Side-chain swaps in an antibody against a cytochrome c domain protein

The target was a cytochrome c domain-containing protein from Alphaproteobacteria, possibly a single domain of a longer chain.

Target sequence: MADTHPTLEAADIELGEYLSSGCTSCHLISGEQSNIPSIVGWELEGFIYVLEAYRSGELENEVMQNIALSLDDEEILSLAAYFFTVGRDQETE

The binder was an antibody Fv, which began as: VH: DVHLQESGPGLVKPSQSLSLTCYVTGYSITRLKALTWIRQFPGNKLEWMGYIESNGNTFYNPSLKNRISITRDTSKNQFFLKLNSVTAEDTASYYCAAPEIGSPFILLYWGQGTTLTVSS VL: QIVLTQSPAIMSASPGEKVTLTCSASSTVLPYFVYWYQQKPGSSPKLWIYSASKLASGVPARFSGSGSGTSYSLTISSLEAEDGASYFCHQSLFDTSTFGGGTKLEIK

The predicted pose of the binder on its target:
Amino acid sequence: MADTHPTLEAADIELGEYLSSGCTSCHLISGEQSNIPSIVGWELEGFIYVLEAYRSGELENEVMQNIALSLDDEEILSLAAYFFTVGRDQETE
Amino acid sequence: DVHLQESGPGLVKPSQSLSLTCYVTGYSITRLKALTWIRQFPGNKLEWMGYIESNGNTFYNPSLKNRISITRDTSKNQFFLKLNSVTAEDTASYYCAAPEIGSPFILLYWGQGTTLTVSS
Amino acid sequence: QIVLTQSPAIMSASPGEKVTLTCSASSTVLPYFVYWYQQKPGSSPKLWIYSASKLASGVPARFSGSGSGTSYSLTISSLEAEDGASYFCHQSLFDTSTFGGGTKLEIK
Repeated sequence: MADTHPTLEAADIELGEYLSSGCTSCHLISGEQSNIPSIVGWELEGFIYVLEAYRSGELENEVMQNIALSLDDEEILSLAAYFFTVGRDQETE
Repeated sequence: DVHLQESGPGLVKPSQSLSLTCYVTGYSITRLKALTWIRQFPGNKLEWMGYIESNGNTFYNPSLKNRISITRDTSKNQFFLKLNSVTAEDTASYYCAAPEIGSPFILLYWGQGTTLTVSS
Repeated sequence: QIVLTQSPAIMSASPGEKVTLTCSASSTVLPYFVYWYQQKPGSSPKLWIYSASKLASGVPARFSGSGSGTSYSLTISSLEAEDGASYFCHQSLFDTSTFGGGTKLEIK
């Protein structure tokens, strides 16, 4: 039950939930030509790593780079924690 | 834990479609983040073919996108590969694979593979 | 499409030797999404190293991985007979997923 991950202790999950609507408008909607991957349940380090890579330009995608550039470190941390928590609840129950 | 097993016809004639089934036990496929097909050619080269996400979205190797379809049946806990218009170049061993629980990227669980030969 | 080149394609070495297998990418890849698989004849690939340097469960401590950018390696500090296998590097993020051609490690 207790999660000792340091990132979760620093995160604001309520902020992450609030911000998540900007992510889920694309990432949870599936269409015939959708190439938008799911982000629910990602490991914290992987989620943070990918958004940081978009922000630095190491990963190229105009939409995701623009989104990542609009987020500060606390917001990225909070989004990561939110999606990690939501995905973990689904998998463990 | 998670166990995967491929099943298929073994032999397919050129220009036909191949169809493979991956039987999954030990975990619900609705909770596995990337249900993946990989093939290994004679000579041991591995090729990622594509995957289907828990929400039903599919992502395909661009070299195959006009011929490949990955689908699933959540009530049977199975997912499927269909590859159309096959040629001898599609002769390979086909594997299904799934990620470590909690990660969509790390292919931890692999089936034993099934060999498919395309021959007239 | 990112090409992963593994050299040498075939390597022979004796027990006790240090062995290094290399994987070169045609453009920069992210170490977090670089993996290595071990495959013995008649078996499916097994995850061996993930995120460039982390050992999968059950992998002996004599194995290590390293690298960044376009250059990655798998090292066996003291080769054992059971290490004879083919080793494949792999990079994967979404639909950008490729395998190297493999290195077959033969035990003398």

The site took in a target loop around N35 to E43, the following helix with E45, G46, Y49 and V50, and the outlying E58, L59 and E91. It mixed nonpolar side chains, acidic groups and exposed backbone. Numbering here is sequential along each chain and follows no antibody scheme. All structures and binding effects described were computed, and none was measured. Each variant was made from the baseline, the best design up to that point, and compared with it.

1. Heavy-chain N55K in CDR-H2, together with light-chain F33P in CDR-L1, came out far behind in the prediction. N55 had only grazed target S38, whereas F33 had rested against Y49 and V50 on the target helix. Proline removes that aromatic ring and constrains the backbone, which made it the likelier cause. The variant could not be placed reliably on the target, however, and neither swap was tested alone. Both were dropped.

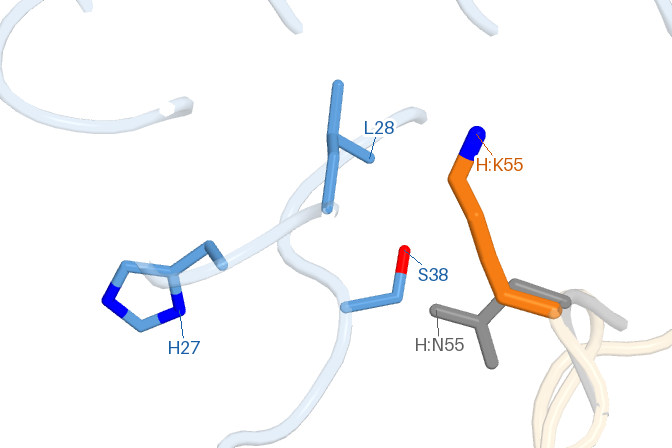
Heavy-chain N55K is laid onto the earlier design's pose, with the old side chain in gray, the new one in orange and target H27, L28 and S38 in blue. Throughout, dashed lines are the polar contacts of just the one model drawn; a bond that most other predictions lack is treated as absent in the text.

2. With heavy-chain Y27L in CDR-H1 and light-chain Y32K in CDR-L1, the antibody was predicted to bind more weakly. Y27 had made only marginal contact with target E91. Y32 had lain across target E45, G46 and Y49, hydrogen bonding to E43 and the G46 backbone. Lysine might seem suited to such acidic neighbours, but it lacks tyrosine's flat packing face. No dependable pose emerged to confirm that reading, and the baseline stood.

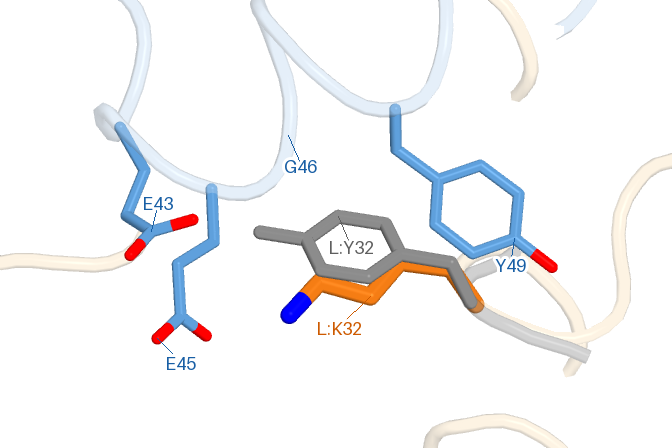
Light-chain Y32K is shown with target E43, E45, G46 and Y49.

3. The pair of heavy-chain K33Y in CDR-H1 and heavy-chain T58H in CDR-H2 came out ahead in the prediction. Y33 gave up the lysine's salt bridge to target E91, but still hydrogen bonded to the backbone of target V40 and now packed against that residue. T58 had merely brushed target N35, while H58 packed against and hydrogen bonded to target Q33. Heavy-chain S103 also gained a hydrogen bond to target E43. A closer fit to the loop may have outweighed the lost charge pair, though the credit could not be divided. Both swaps entered the baseline.

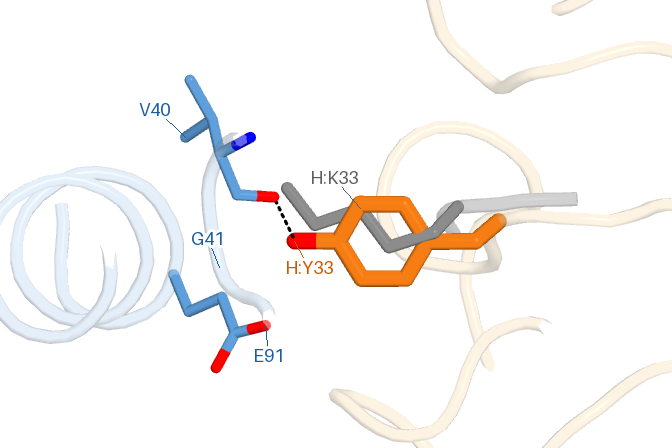
Heavy-chain K33Y is shown with target V40, G41 and E91.

4. Light-chain Y32G, combined with light-chain L93D in CDR-L3, was far less likely to bind, by the model. Glycine removed the ring that had covered target E45, G46 and Y49. Aspartate replaced a leucine that had leaned on target L59, bringing negative charge to an already acidic surface. Either change could have hurt, and no trustworthy pose was found. Neither was kept.

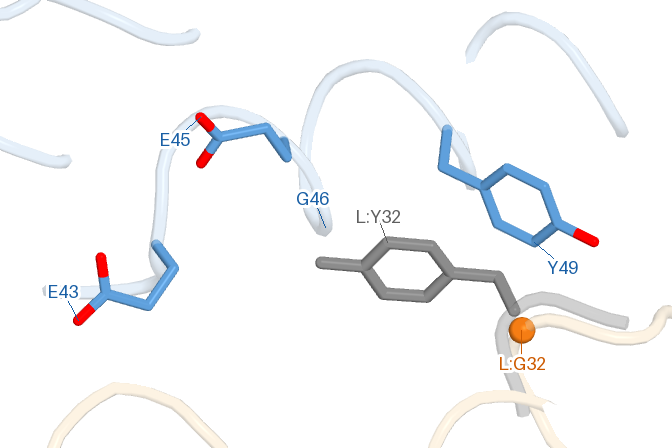
Light-chain Y32G appears beside target E43, E45, G46 and Y49.

5. On its own, light-chain F33N was predicted to bind more weakly. The phenylalanine had packed against target Y49 and V50, but the smaller, polar asparagine held no lasting contact. Light-chain L30 picked up target A53, while heavy-chain S103 lost its hydrogen bond to target E43. This single swap suggested that the helix patch needed a large nonpolar partner, and F33 stayed.

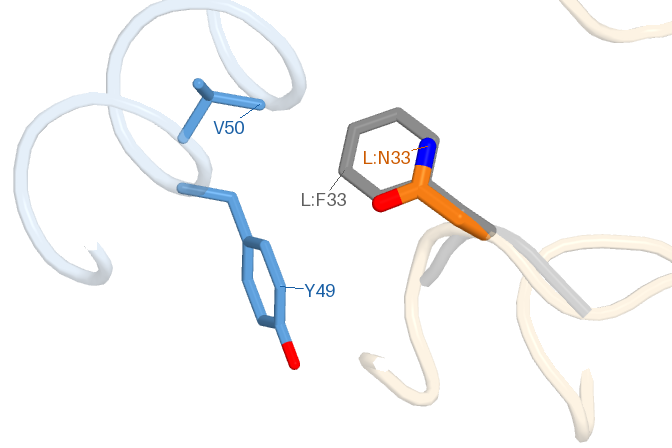
Light-chain F33N is shown with target Y49 and V50.

6. Heavy-chain F59Q, in CDR-H2, came out behind in the prediction. The ring had lain along target N35, I36 and P37, whereas glutamine only skimmed S34 and S38. Heavy-chain E53 lost its hydrogen bond to the target S38 backbone, and light-chain F33 lost its packing against target Y49. New contacts elsewhere, with target G31, A53 and R88, apparently did not compensate. A flexible amide probably supported the loop less well than a flat ring, and the swap was discarded.

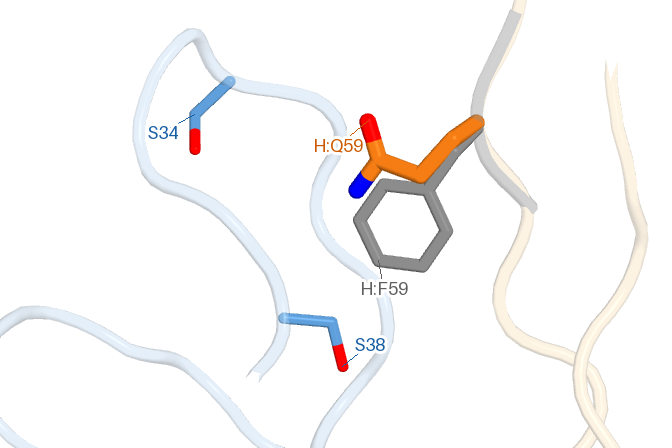
Heavy-chain F59Q is shown with target S34 and S38, the old binder laid onto the new pose.

7. A variant carrying heavy-chain R31V and Y33R in CDR-H1, plus heavy-chain F105Y in CDR-H3, was predicted to bind far more weakly. R31 had packed against target E91 and hydrogen bonded to the backbones of Q90 and E91. Y33 had engaged target V40, and F105 had sat against target W42. The swaps altered the chemistry at all these places at once, and without a reliable pose the cause remained open. The baseline was unchanged.

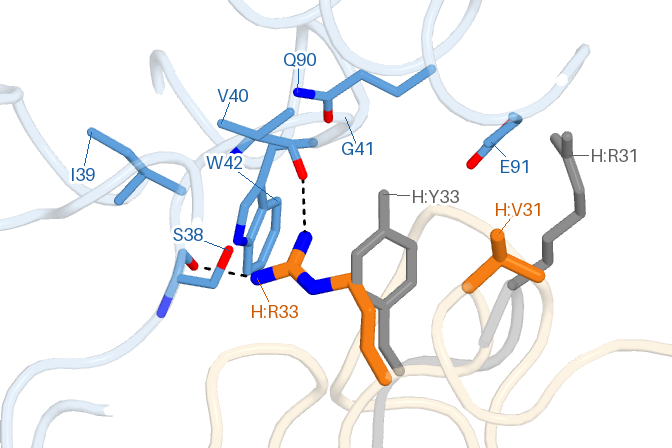
Heavy-chain Y33R and R31V are shown with target S38 to W42, Q90 and E91.

8. Heavy-chain R31L, heavy-chain P104I in CDR-H3 and light-chain F33E together fell far behind in the prediction. Leucine's side chain could not repeat arginine's hydrogen bonds to the target backbone. P104 had packed against target W42 and may also have shaped its own loop. Glutamate put a charge where F33 had met target Y49 and V50, an unpromising match given variant 5. The complex could not be modelled with confidence, so these remained inferences, and no swap was kept.

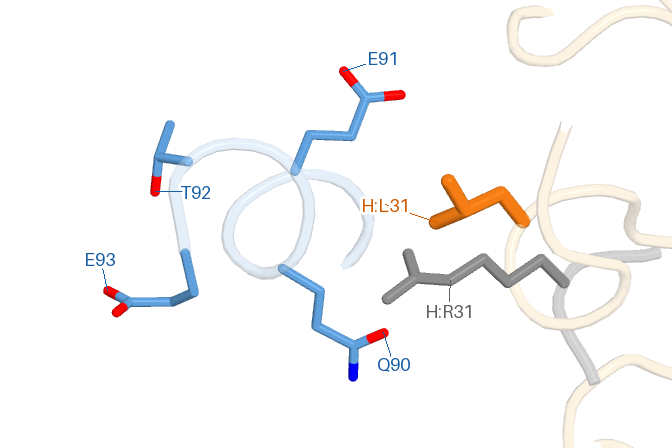
Heavy-chain R31L appears with target Q90, E91, T92 and E93.

9. Heavy-chain R31Q alone came out about level in the prediction. Glutamine still packed against target E91 but lost the hydrogen bonds to the Q90 and E91 backbones. Those bonds therefore seemed to contribute little, and their loss was unlikely to explain variants 7 and 8 by itself. The baseline retained R31.

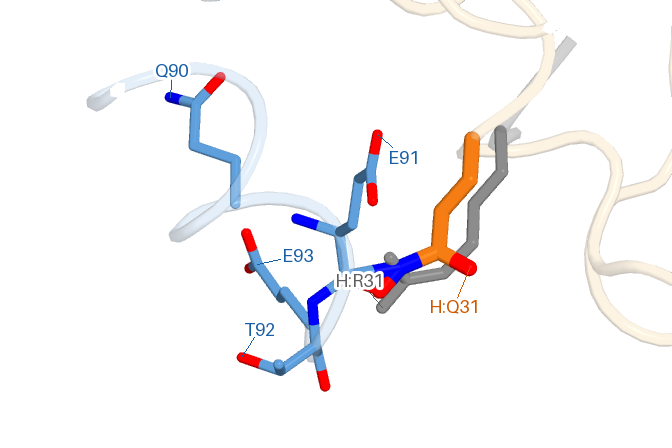
Heavy-chain R31Q is shown with target Q90, E91, T92 and E93.

10. Combining heavy-chain F59I with light-chain P31N and Y32M, both in CDR-L1, made binding less likely, by the model. I59 kept target N35 but no longer reached I36 or P37. M32 kept target E45 and Y49 but lost its packing and hydrogen bonding with G46. N31 gained a hydrogen bond to target Y49, which the proline had hardly touched. Elsewhere, heavy-chain G102 and S103 lost their hydrogen bonds to target E43, and light-chain L30 parted from target L59. Hydrophobicity alone seemed a poor substitute for aromatic shape, and the variant was set aside.

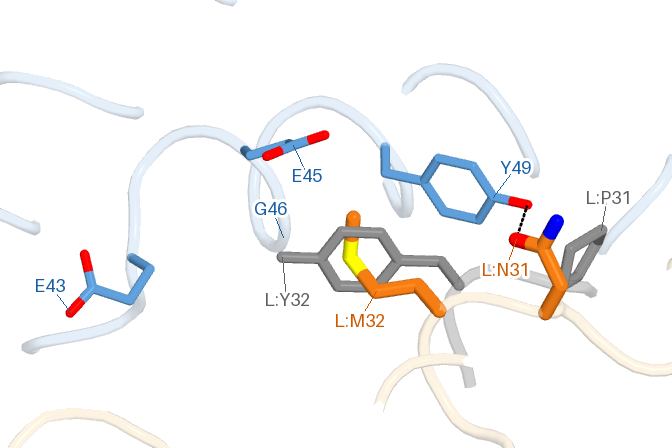
Light-chain Y32M and P31N are shown with target E43, E45, G46 and Y49.

11. With heavy-chain I106H in CDR-H3, light-chain K54R in CDR-L2 and light-chain F94W in CDR-L3, the antibody was predicted to bind more tightly. R54 preserved the salt bridge to target E45, and W94 preserved the packing against target P37 and W42. Position 106 had no stable target contact before or after. Heavy-chain R31 lost its hydrogen bond to the target E91 backbone, and light-chain L93 left target L59. The contacts did not explain the gain, but all three swaps joined the baseline.

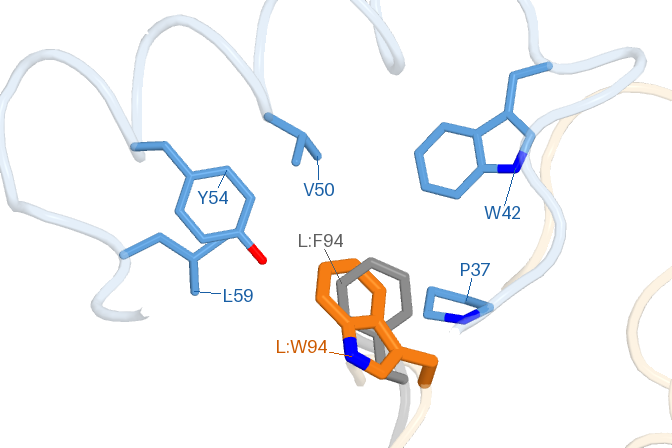
Light-chain F94W is shown with target P37, W42, V50, Y54 and L59.

12. Heavy-chain L107G, in CDR-H3, came out ahead in the prediction. Neither residue made steady contact with the target, so the effect was probably indirect. Heavy-chain F105 now packed against target E43 and hydrogen bonded to it through its own backbone, while heavy-chain G102 lost its backbone bond to E43. Heavy-chain Y33 gained a hydrogen bond to target W42. Glycine's small size and flexibility may have let CDR-H3 settle differently. The swap was carried forward.

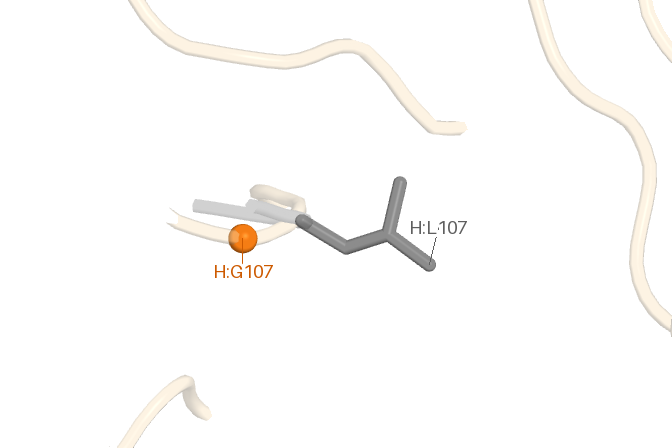
Heavy-chain L107G is shown with no target residue close enough to be drawn.

13. Heavy-chain E100P in CDR-H3, paired with the reversal light-chain W94F, left predicted binding about the same. Position 100 had no persistent target contact in either form. W94 by now touched target V50 as well as P37 and W42. F94 gave up V50, while light-chain L93 regained target L59. Either ring thus seemed workable, unless E100P masked a difference. The baseline kept E100 and W94.

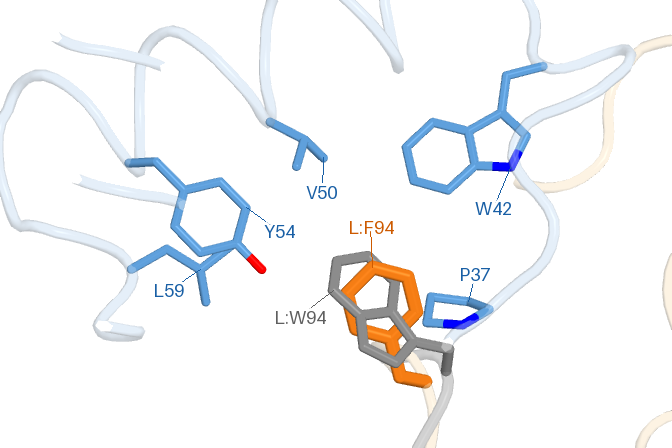
Light-chain W94F appears with target P37, W42, V50, Y54 and L59.

14. Repeating heavy-chain E100P and light-chain W94F with light-chain S97T added in CDR-L3 gave a variant predicted to bind more weakly. F94 again held target P37 and W42 without V50, and positions 100 and 97 made no lasting target contact. Heavy-chain N57 lost its hydrogen bond to the target I36 backbone, while the backbone of heavy-chain G102 gained one to target R88. Comparison with variant 13 pointed to S97T as the cause, and nothing was adopted.

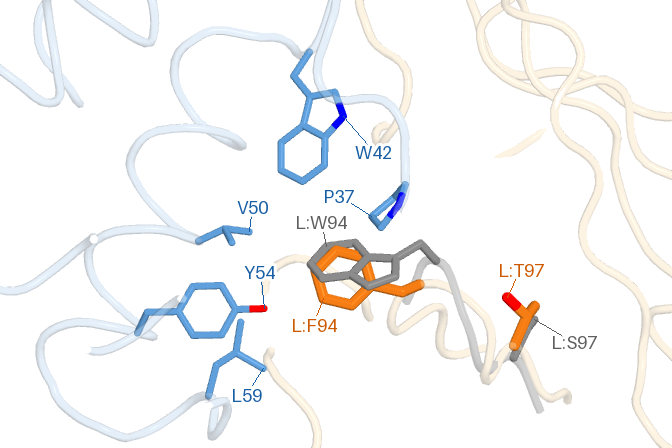
Light-chain W94F and S97T are shown with target P37, W42, V50, Y54 and L59.

15. By itself, light-chain S97T came out behind in the prediction. Neither serine nor threonine steadily touched the target, yet light-chain W94 lost target V50. Heavy-chain F105 also lost its backbone hydrogen bond to target E43, while gaining contact with G46. Threonine's extra methyl group may have nudged the neighbouring loops, and S97 was retained.

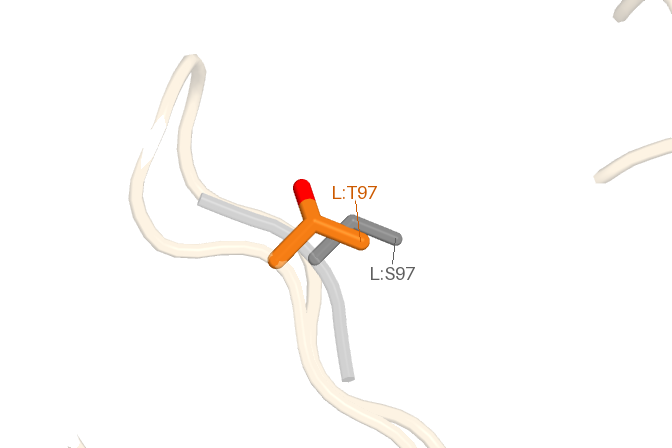
Light-chain S97T is shown with no target residue near enough to be drawn.

The best design overall was variant 12: VH: DVHLQESGPGLVKPSQSLSLTCYVTGYSITRLYALTWIRQFPGNKLEWMGYIESNGNHFYNPSLKNRISITRDTSKNQFFLKLNSVTAEDTASYYCAAPEIGSPFHGLYWGQGTTLTVSS VL: QIVLTQSPAIMSASPGEKVTLTCSASSTVLPYFVYWYQQKPGSSPKLWIYSASRLASGVPARFSGSGSGTSYSLTISSLEAEDGASYFCHQSLWDTSTFGGGTKLEIK

It carried heavy-chain K33Y, T58H, I106H and L107G, with light-chain K54R and F94W. It came out far ahead of the starting antibody in the prediction, although its interface was modelled with only moderate confidence.

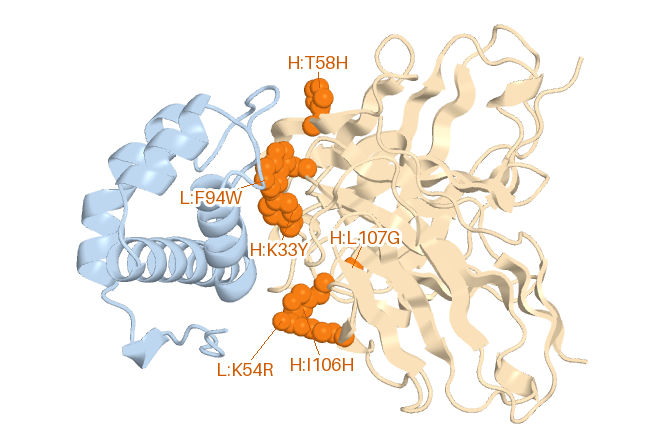
The whole final complex is shown with the target in pale blue, the binder in pale orange and the side chains that differ from the start as orange spheres.

Against this target, the predictions favored aromatic side chains along both the loop and the helix. On the loop, heavy-chain F59 covered target N35 to P37, and heavy-chain Y33, P104 and F105 joined light-chain W94 around target W42. Phenylalanine also appeared acceptable at light-chain 94. On the helix, light-chain Y32 and F33 covered target E45, G46, Y49 and V50, with the nonpolar light-chain L30 reaching Y49 and L59. Polar groups completed the fit: heavy-chain Y33, E53 and N57 hydrogen bonded to the loop's backbone, and a positive residue at light-chain 54 paired with target E45. Heavy-chain 31, beside target E91, tolerated arginine or glutamine.

Away from direct contact, the predictions preferred glycine to leucine at heavy-chain 107 and serine to threonine at light-chain 97. The main thing to avoid was giving up the rings at heavy-chain 59 or light-chain 32 and 33, since every variant that did so, alone or with other swaps, was predicted to bind more weakly.